Shaping a Minibinder to a PadR-like Regulator

A site that mixes loop and helix poses a double chemical problem: a binder must shield nonpolar side chains from water while supplying partners for the backbone groups and charges among them. The target here, a transcriptional regulator of the PadR-like family from Bacillota, presented such a site to a helical minibinder of 89 residues.

Target sequence: MKSPQLLKGVIEGAILKIISQKSTYGYEIYQILMQYGFKDFSEGSLYPLLVRLETKQYIRSEKKESPLGPDRKYYYLTSFGEEQLESFTGSWQNLVSSMDALWGGIDDECL

Starting binder: MSDEEMREFLKEYMEEVARHHGLPSVEEVLRRIREDPEARDSFISGAIDIMMEKAEKDPEAFDEEFRDRLKRVSAELLAELLAELEASQ

Co-folded model of the target and the binder:
């Protein structure tokens, strides 16, 4: 995805979705984003987003021991964050349906 | 921060990891990294997390290019130290 404005609109929802799978830490969230093709998203941008999501009380964090390394900050979804993720999921699905219909209707040529 | 400064940070970090986990030496940290991919990922991600937390105060100094350099320098240093460990075995 090459448009920063488009990514900005959806990246928080993607992060909430990742955290909803299980509690996780920042580097793992970044790796999952890269795995699903968020190639234009930088890791340096992730930490401010996590701080913002925590400030909004969509996520909470706690420090846990890591397998090898310092204690690691793990994030988990709050009940309020679960509600926001559900709302985002519906809005995203509606947006995808609308864009697909528009694209198909405008770009299609009649037989 | 230069590649040499990153190497110095990583060497100090490796010693701190040994102390934090009660390990007898940096060699044991290296052995765990060699033998356990989860430990390797945790070690690398921990170094990056420390630097990203510092980036809160100066985010322009810790951009994506910096992270890519830190990953590269880490991989190079680990490969060097693991090769030295193998030669001494």
């Amino acid at each position: 995805m090459k448009s920063p404005q488009l990514l900005k609109g959806v990246i928080e929802g993607a992060i909430l979705k990742i955290i909803s799978q299980k509690s996780t830490y920042g580097y793992e969230i970044y790796q999952i984003l890269m795995q699903y093709g968020f190639k234009d998203f930088s890791e340096g941008s992730l930490y401010p987003l996590l701080v913002r999501l925590e400030t909004k009380q969509y996520i909470r964090s706690e420090k846990k021991e890591s397998p090898l390394g310092p204690d690691r900050k793990y994030y988990y979804l709050t009940s309020f964050g679960e509600e926001q993720l559900e709302s985002f999921t519906g809005s995203w699905q509606n947006l995808v349906s609308s864009m697909d219909a528009l694209w198909g209707g405008i770009d299609d040529e009649c037989l | 921060m230069s590649d040499e400064e990153m190497r110095e940070f990583l060497k100090e970090y490796m010693e701190e990891v040994a102390r934090h986990h009660g390990l007898p030496s940096v060699e044991e940290v290296l052995r765990r990294i060699r033998e356990d991919p989860e430990a390797r990922d945790s070690f690398i991600s921990g170094a990056i997390d420390i630097m990203m937390e510092k980036a809160e105060k100066d985010p322009e100094a810790f951009d994506e290019e910096f992270r890519d350099r830190l990953k590269r320098v880490s991989a190079e240093l680990l490969a060097e130290l693991l090769a030295e460990l193998e030669a001494s075995q």

All structures and binding outcomes described here were predicted by computation, and none was measured. Each mutant was made from the running best, initially the starting binder, and compared with it. Residues belong to the binder unless identified as the target's.

Predicted engagement of the target by the S42T, F43K mutant waned. In helix 3, Ser42 had hydrogen-bonded to target Ser66 and the backbone of target Leu68, while Phe43 lay against that leucine. The mutant could not be placed reliably. Crowding by threonine or a charge beside the leucine may have been responsible.

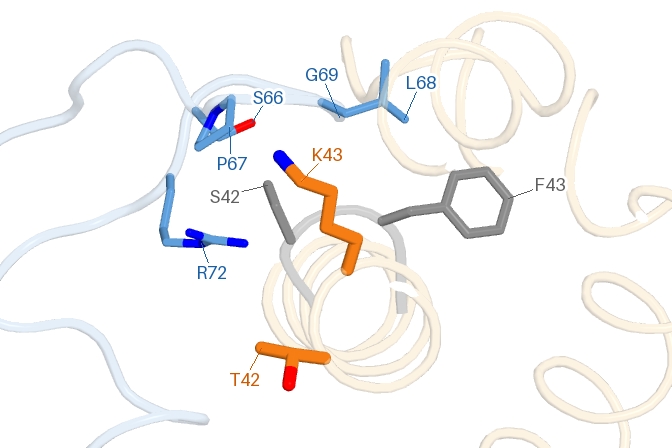
S42T and F43K laid onto the earlier pose near target Ser66, Pro67 and Leu68, with old side chains gray, new ones orange and target residues blue. Only one of the repeated predictions is pictured each time, with dashes for its possible hydrogen bonds; only those that persist from model to model count as bonds in the text.

The V29R, E53N mutant's engagement was predicted to fade. Val29 had only grazed target Leu68, and Glu53 target Tyr47. No dependable model of the complex emerged, and such marginal contacts did not explain the decline.

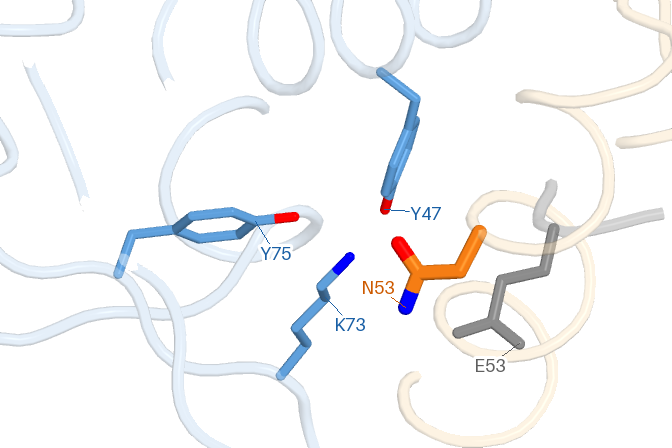
E53N near target Tyr47, Lys73 and Tyr75.

With H20M and S45D, the binder was predicted to hold the target far more firmly. In helix 1, the hydrogen bond from His20 to target Asp71 gave way to Met20 resting on target Pro70. Asp45 turned a hydrogen bond with target Arg72 into a salt bridge, and Pro59 and Glu60 reached target Ser45. Methionine suits the nonpolar proline ring and aspartate complements arginine, so either could have helped. This mutant became the running best.

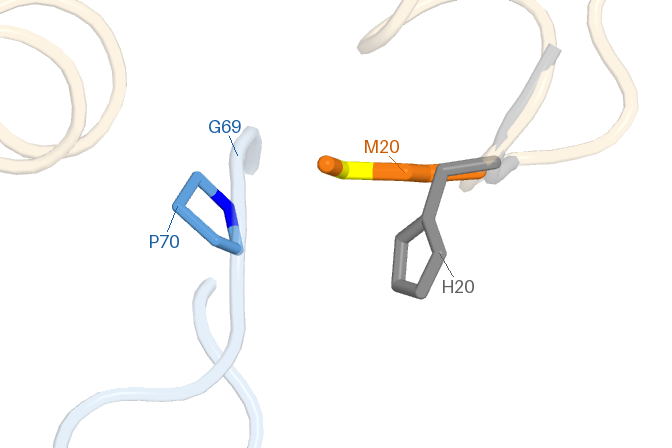
H20M beside target Gly69 and Pro70, with the old binder laid onto the new pose.

Modelled engagement by the R32I, I33W mutant waned sharply. Arg32 and Ile33 of helix 2 had both pressed against target Leu68, and the mutant found no convincing placement. Both replacements were hydrophobic, which suggested that shape around this leucine mattered as well as nonpolar character.

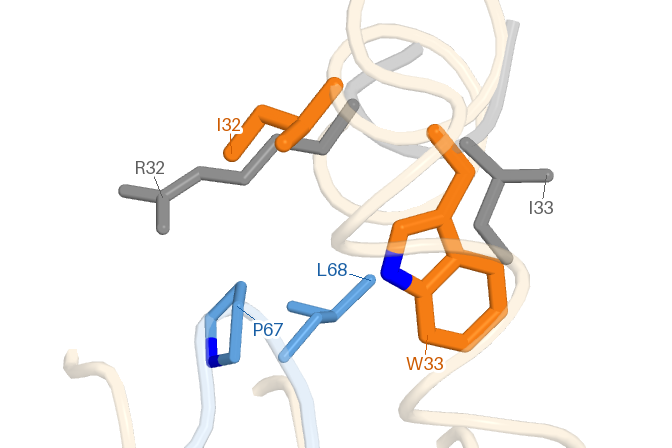
R32I and I33W laid onto the earlier pose beside target Pro67 and Leu68.

The D41E, R67F mutant's engagement was predicted to intensify. Asp41 had lacked a steady partner, whereas the longer Glu41 reached target Tyr25 and Tyr27 and formed a salt bridge with target Arg72. In helix 4, position 67 gave up target Tyr27 and a salt bridge with target Glu43 to lay its new ring against target Gly44, Tyr47 and Pro48, a surface well suited to an aromatic group. The binder also shifted, bringing Ile48 onto target Tyr47 and moving Asp49 from target Arg72 to Lys73. Both replacements were carried forward, their separate contributions unknown.

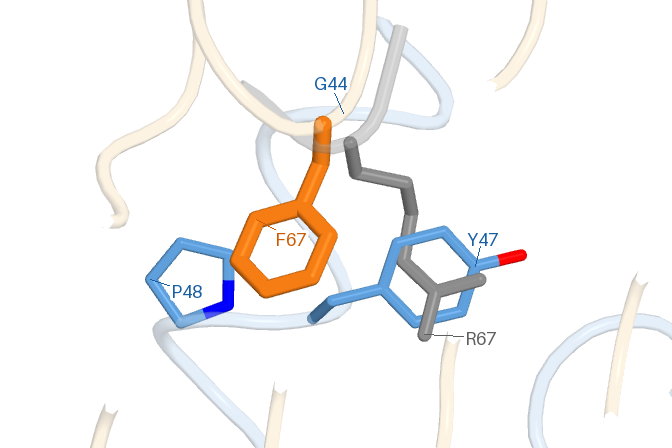
R67F beside target Gly44, Tyr47 and Pro48, with the old binder laid onto the new pose.

With S42W and M52W, the modelled binder held the target far less firmly. Trp42 touched target Ser66, Pro67 and Arg72 but lost serine's hydrogen bond to the loop backbone. Trp52 left target Val51 and spread over a patch including target Leu46, Tyr47 and Leu50. Meanwhile Glu38, Glu41 and Ile48 lost packing contacts, so the bulky rings may have made room at their neighbors' expense.

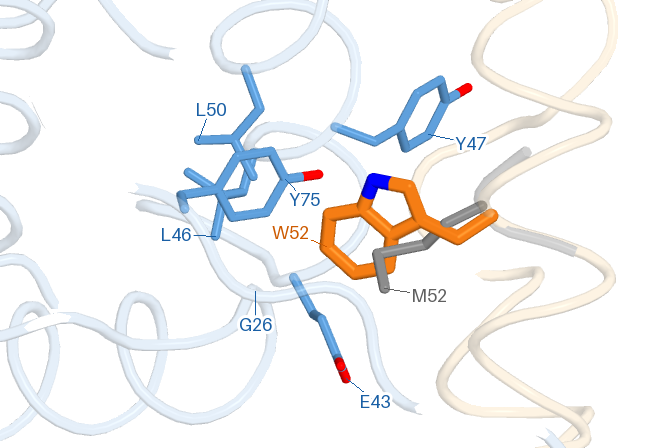
M52W among target Glu43, Leu46, Tyr47 and Leu50, with the old binder laid onto the new pose.

Computed engagement by the M20E, H21R mutant weakened. Arg21 gained a salt bridge with target Asp71 but no longer covered target Leu68, and Glu20 abandoned methionine's contacts with target Gly69 and Pro70. Ser42 also lost its hold on the loop. The new charge pair apparently did not repay these losses.

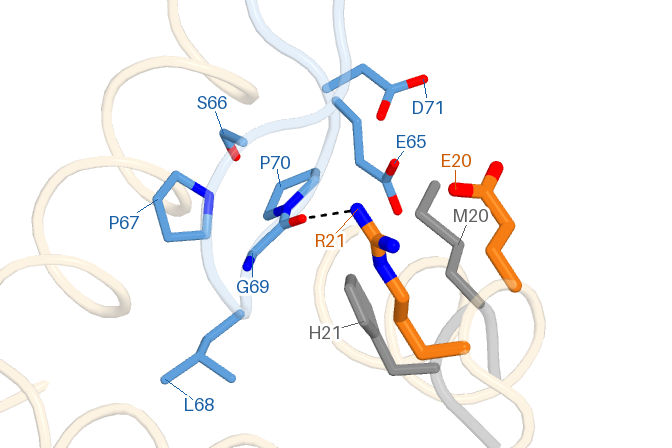
H21R and M20E along the target segment from Glu65 to Asp71.

The F43I, F62A mutant's engagement was expected to fade. Ile43 still touched target Leu68, but the hydrogen bond between their backbones disappeared, as did the contact of Ile33 with that leucine. Position 62 remained at the fringe of target Pro48. A branched side chain may have disturbed the backbone alignment, although an effect of Ala62 could not be excluded.

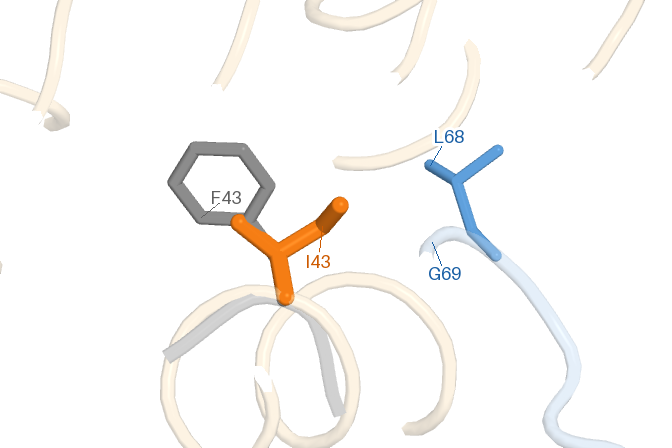
F43I beside target Leu68 and Gly69.

With S42E and F62N, the binder was predicted to hold the target much less firmly. Ser42 had fitted against target Pro67 and the Leu68 backbone, while Phe62 had scarcely met target Pro48. The mutant's position was uncertain, but a long, charged glutamate was plausibly a poor substitute for a small hydrogen-bonding residue.

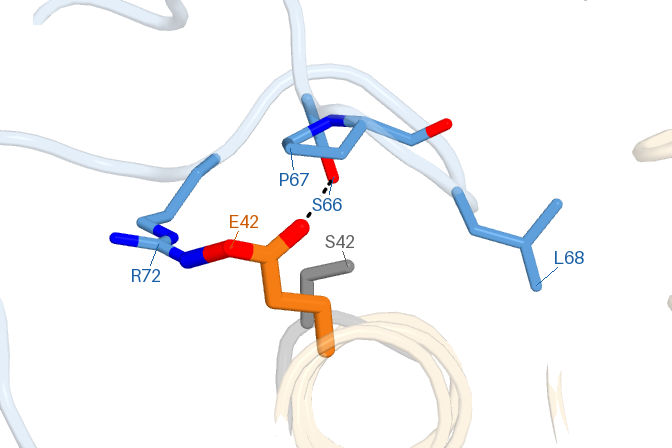
S42E near target Ser66, Pro67, Leu68 and Arg72.

Predicted engagement by the S42A, M52A mutant waned. Ala42 stayed against target Pro67 but had no hydroxyl to offer the backbone of target Leu68. Met52 had covered target Tyr47 and Val51, whereas Ala52 hardly reached the valine. Either truncation could have accounted for the loss.

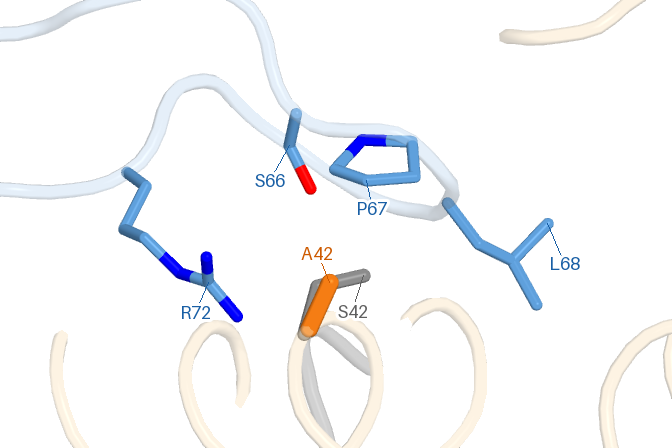
S42A near target Ser66, Pro67 and Leu68.

The M20H, D68E mutant's engagement was predicted to fade markedly. His20 recovered its hydrogen bond to target Asp71 at the cost of packing against target Gly69 and Pro70. Asp68 had hydrogen-bonded to target Ser42 and the backbone of target Gly44, but the longer Glu68 instead sat near the negative charge of target Glu43. Lost packing, lost hydrogen bonds and repulsion may all have contributed.

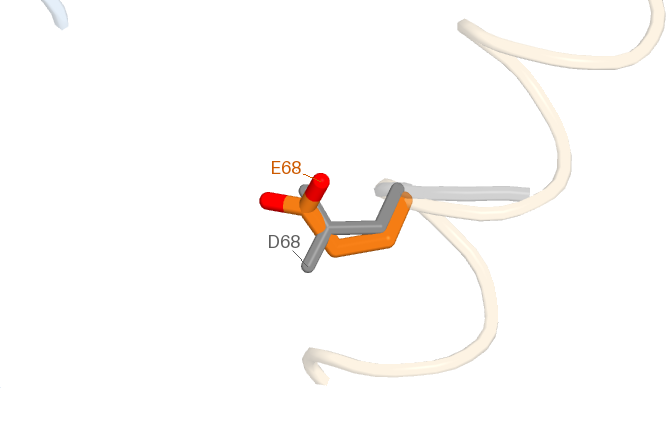
D68E, with the old binder laid onto the new pose and no target residue near enough to be drawn.

With H21S and A55L, the modelled binder held the target about as firmly as before. Ser21 largely withdrew from target Leu68 and Gly69, and Phe43 lost its contacts with the leucine. Leu55, however, reached target Pro48 and Val51, where alanine had only brushed the valine. A gain on the target helix may have offset a loss on the loop. Neither replacement was kept.

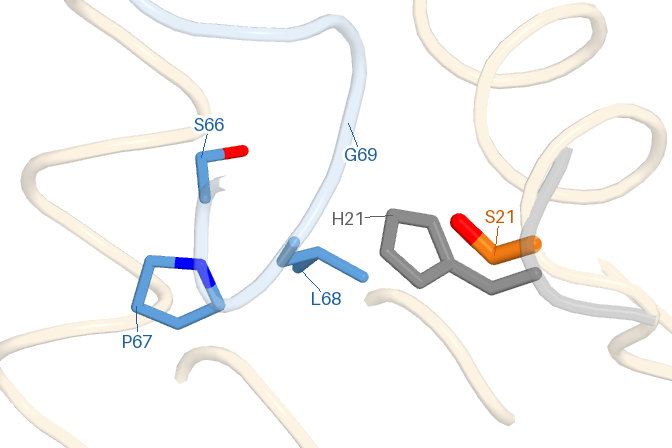
H21S beside target Pro67, Leu68 and Gly69.

Computed engagement by the H21R, M52S mutant fell steeply. Arg21 stayed on target Leu68, trading histidine's hydrogen bond to the target backbone at Gly69 for bonds at Ser66 and Pro67. The small, polar Ser52 scarcely reached target Tyr47 and Val51. Uncovering that patch was a plausible cause, though the arginine could have shared the blame.

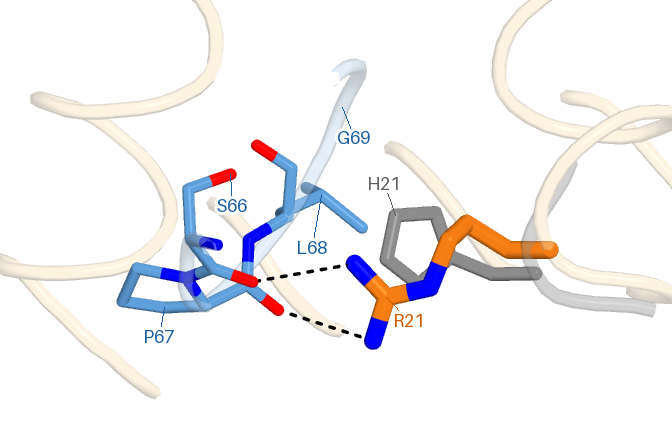
H21R beside target Ser66, Pro67, Leu68 and Gly69.

The D45S, F62Y mutant's engagement was expected to intensify. Restoring Ser45 removed its salt bridge with target Arg72, and Tyr62, in a binder loop, touched target Pro48 as lightly as phenylalanine had. Ser42 regained a hydrogen bond to target Ser66, but the contacts otherwise explained little. Perhaps Asp45 had become dispensable once Glu41 paired with the same arginine. This mutant became the running best.

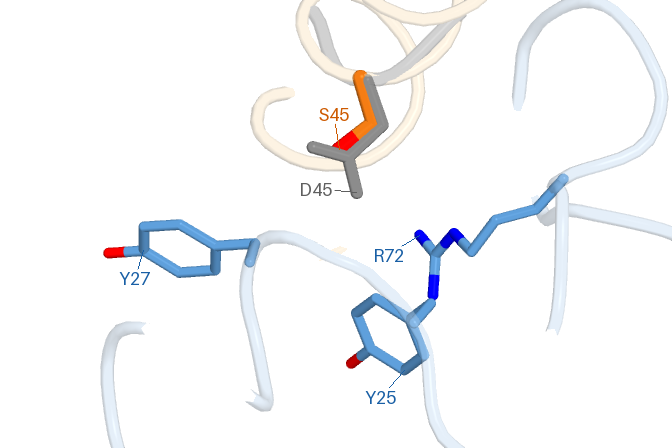
D45S near target Tyr25, Tyr27 and Arg72.

With S42A and A55K, the binder was predicted to hold the target less firmly. Ala42 forfeited the hydrogen bonds to target Ser66 and Leu68, and Lys55 found no steady partner where alanine had rested on target Val51. Glu64 also let go of target Ser42, Gly44 and Ser45. The result again suggested a role for the hydroxyl at binder position 42, without isolating it.

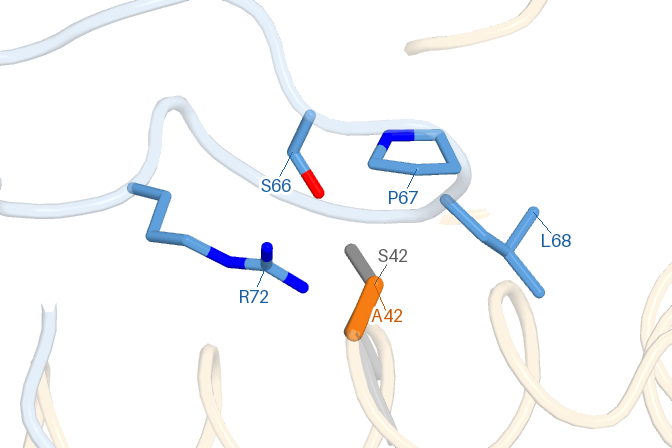
S42A beside target Ser66, Pro67, Leu68 and Arg72.

Modelled engagement by the A39F, F67L mutant waned greatly. Ala39 had sat against target Leu68, and Phe67 across target Gly44, Tyr47 and Pro48. No trustworthy arrangement was found for the mutant. Phenylalanine may have overfilled the first site, or leucine may have covered the second too poorly.

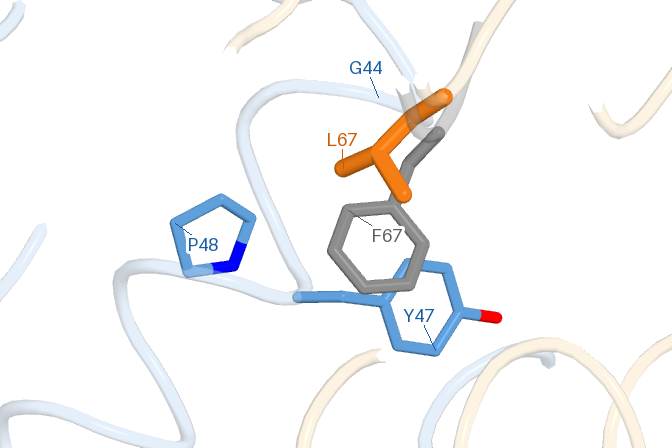
F67L near target Gly44, Tyr47 and Pro48.

The M52L, E64Q mutant's engagement was predicted to fade substantially. Leu52 lay against target Glu43 instead of Tyr47 and Val51. Gln64 exchanged glutamate's hydrogen bonds with target Ser42 and Ser45 for bonds with target Tyr30 and Glu43. Ile48 moved from target Tyr47 to Tyr27, and Asp49 released target Lys73. Even conservative replacements thus appeared able to draw the interface into a less favorable arrangement.

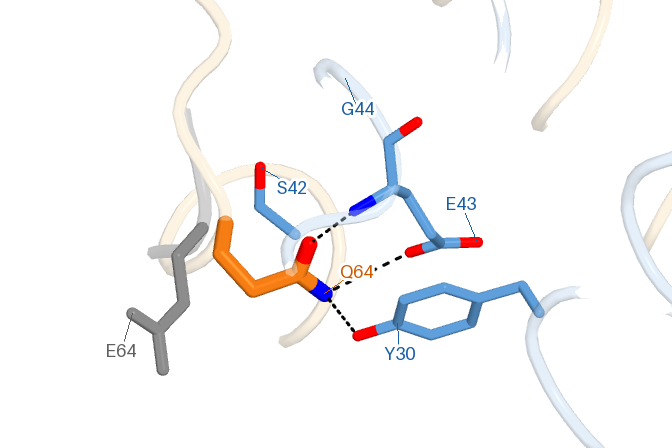
E64Q near target Tyr30, Ser42, Glu43 and Gly44, with the old binder laid onto the new pose.

The best design overall was the D45S, F62Y mutant, which was predicted to bind far better than the start and had a confidently modelled interface. Because position 45 had returned to serine, it differed from the start by H20M, D41E, F62Y and R67F.

Final binder: MSDEEMREFLKEYMEEVARMHGLPSVEEVLRRIREDPEARESFISGAIDIMMEKAEKDPEAYDEEFFDRLKRVSAELLAELLAELEASQ

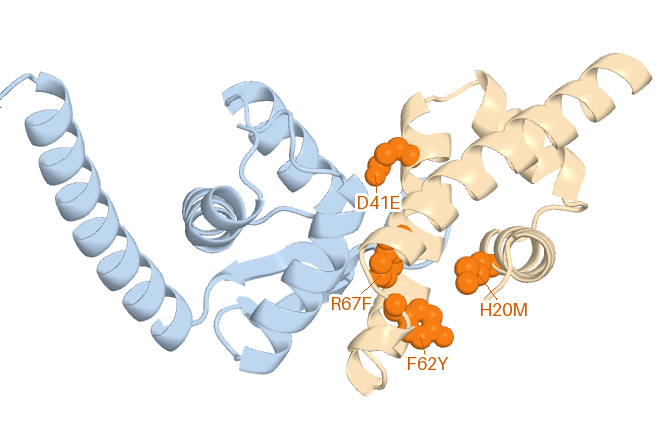
The whole final complex, with the target pale blue, the binder pale orange and side chains that differ from the start as orange spheres.

The predictions favored a close fit around the target loop from Ser66 to Pro70. Val17, His21, Arg32, Ile33 and a small Ala39 surrounded target Leu68, a nonpolar Met20 covered target Pro70, and His21, the Ser42 hydroxyl and the Phe43 backbone supplied hydrogen bonds. On the target helix bearing Tyr47, Pro48 and Val51, they favored hydrophobic cover from Ile48, a long, flexible Met52 and an aromatic Phe67. Acidic side chains of suitable reach completed the interface, with Glu41 at target Arg72, Glu64 at target Ser42 and Ser45, and Asp68 at the backbone of target Gly44.

Since replacements came in pairs, each preference remained an inference. Within that limit, the predictions argued against replacing Ser42 or Met52, adding large rings at positions 33 and 39, introducing charge at positions 20, 21 and 43 beside the target loop, and extending an acid toward target Glu43.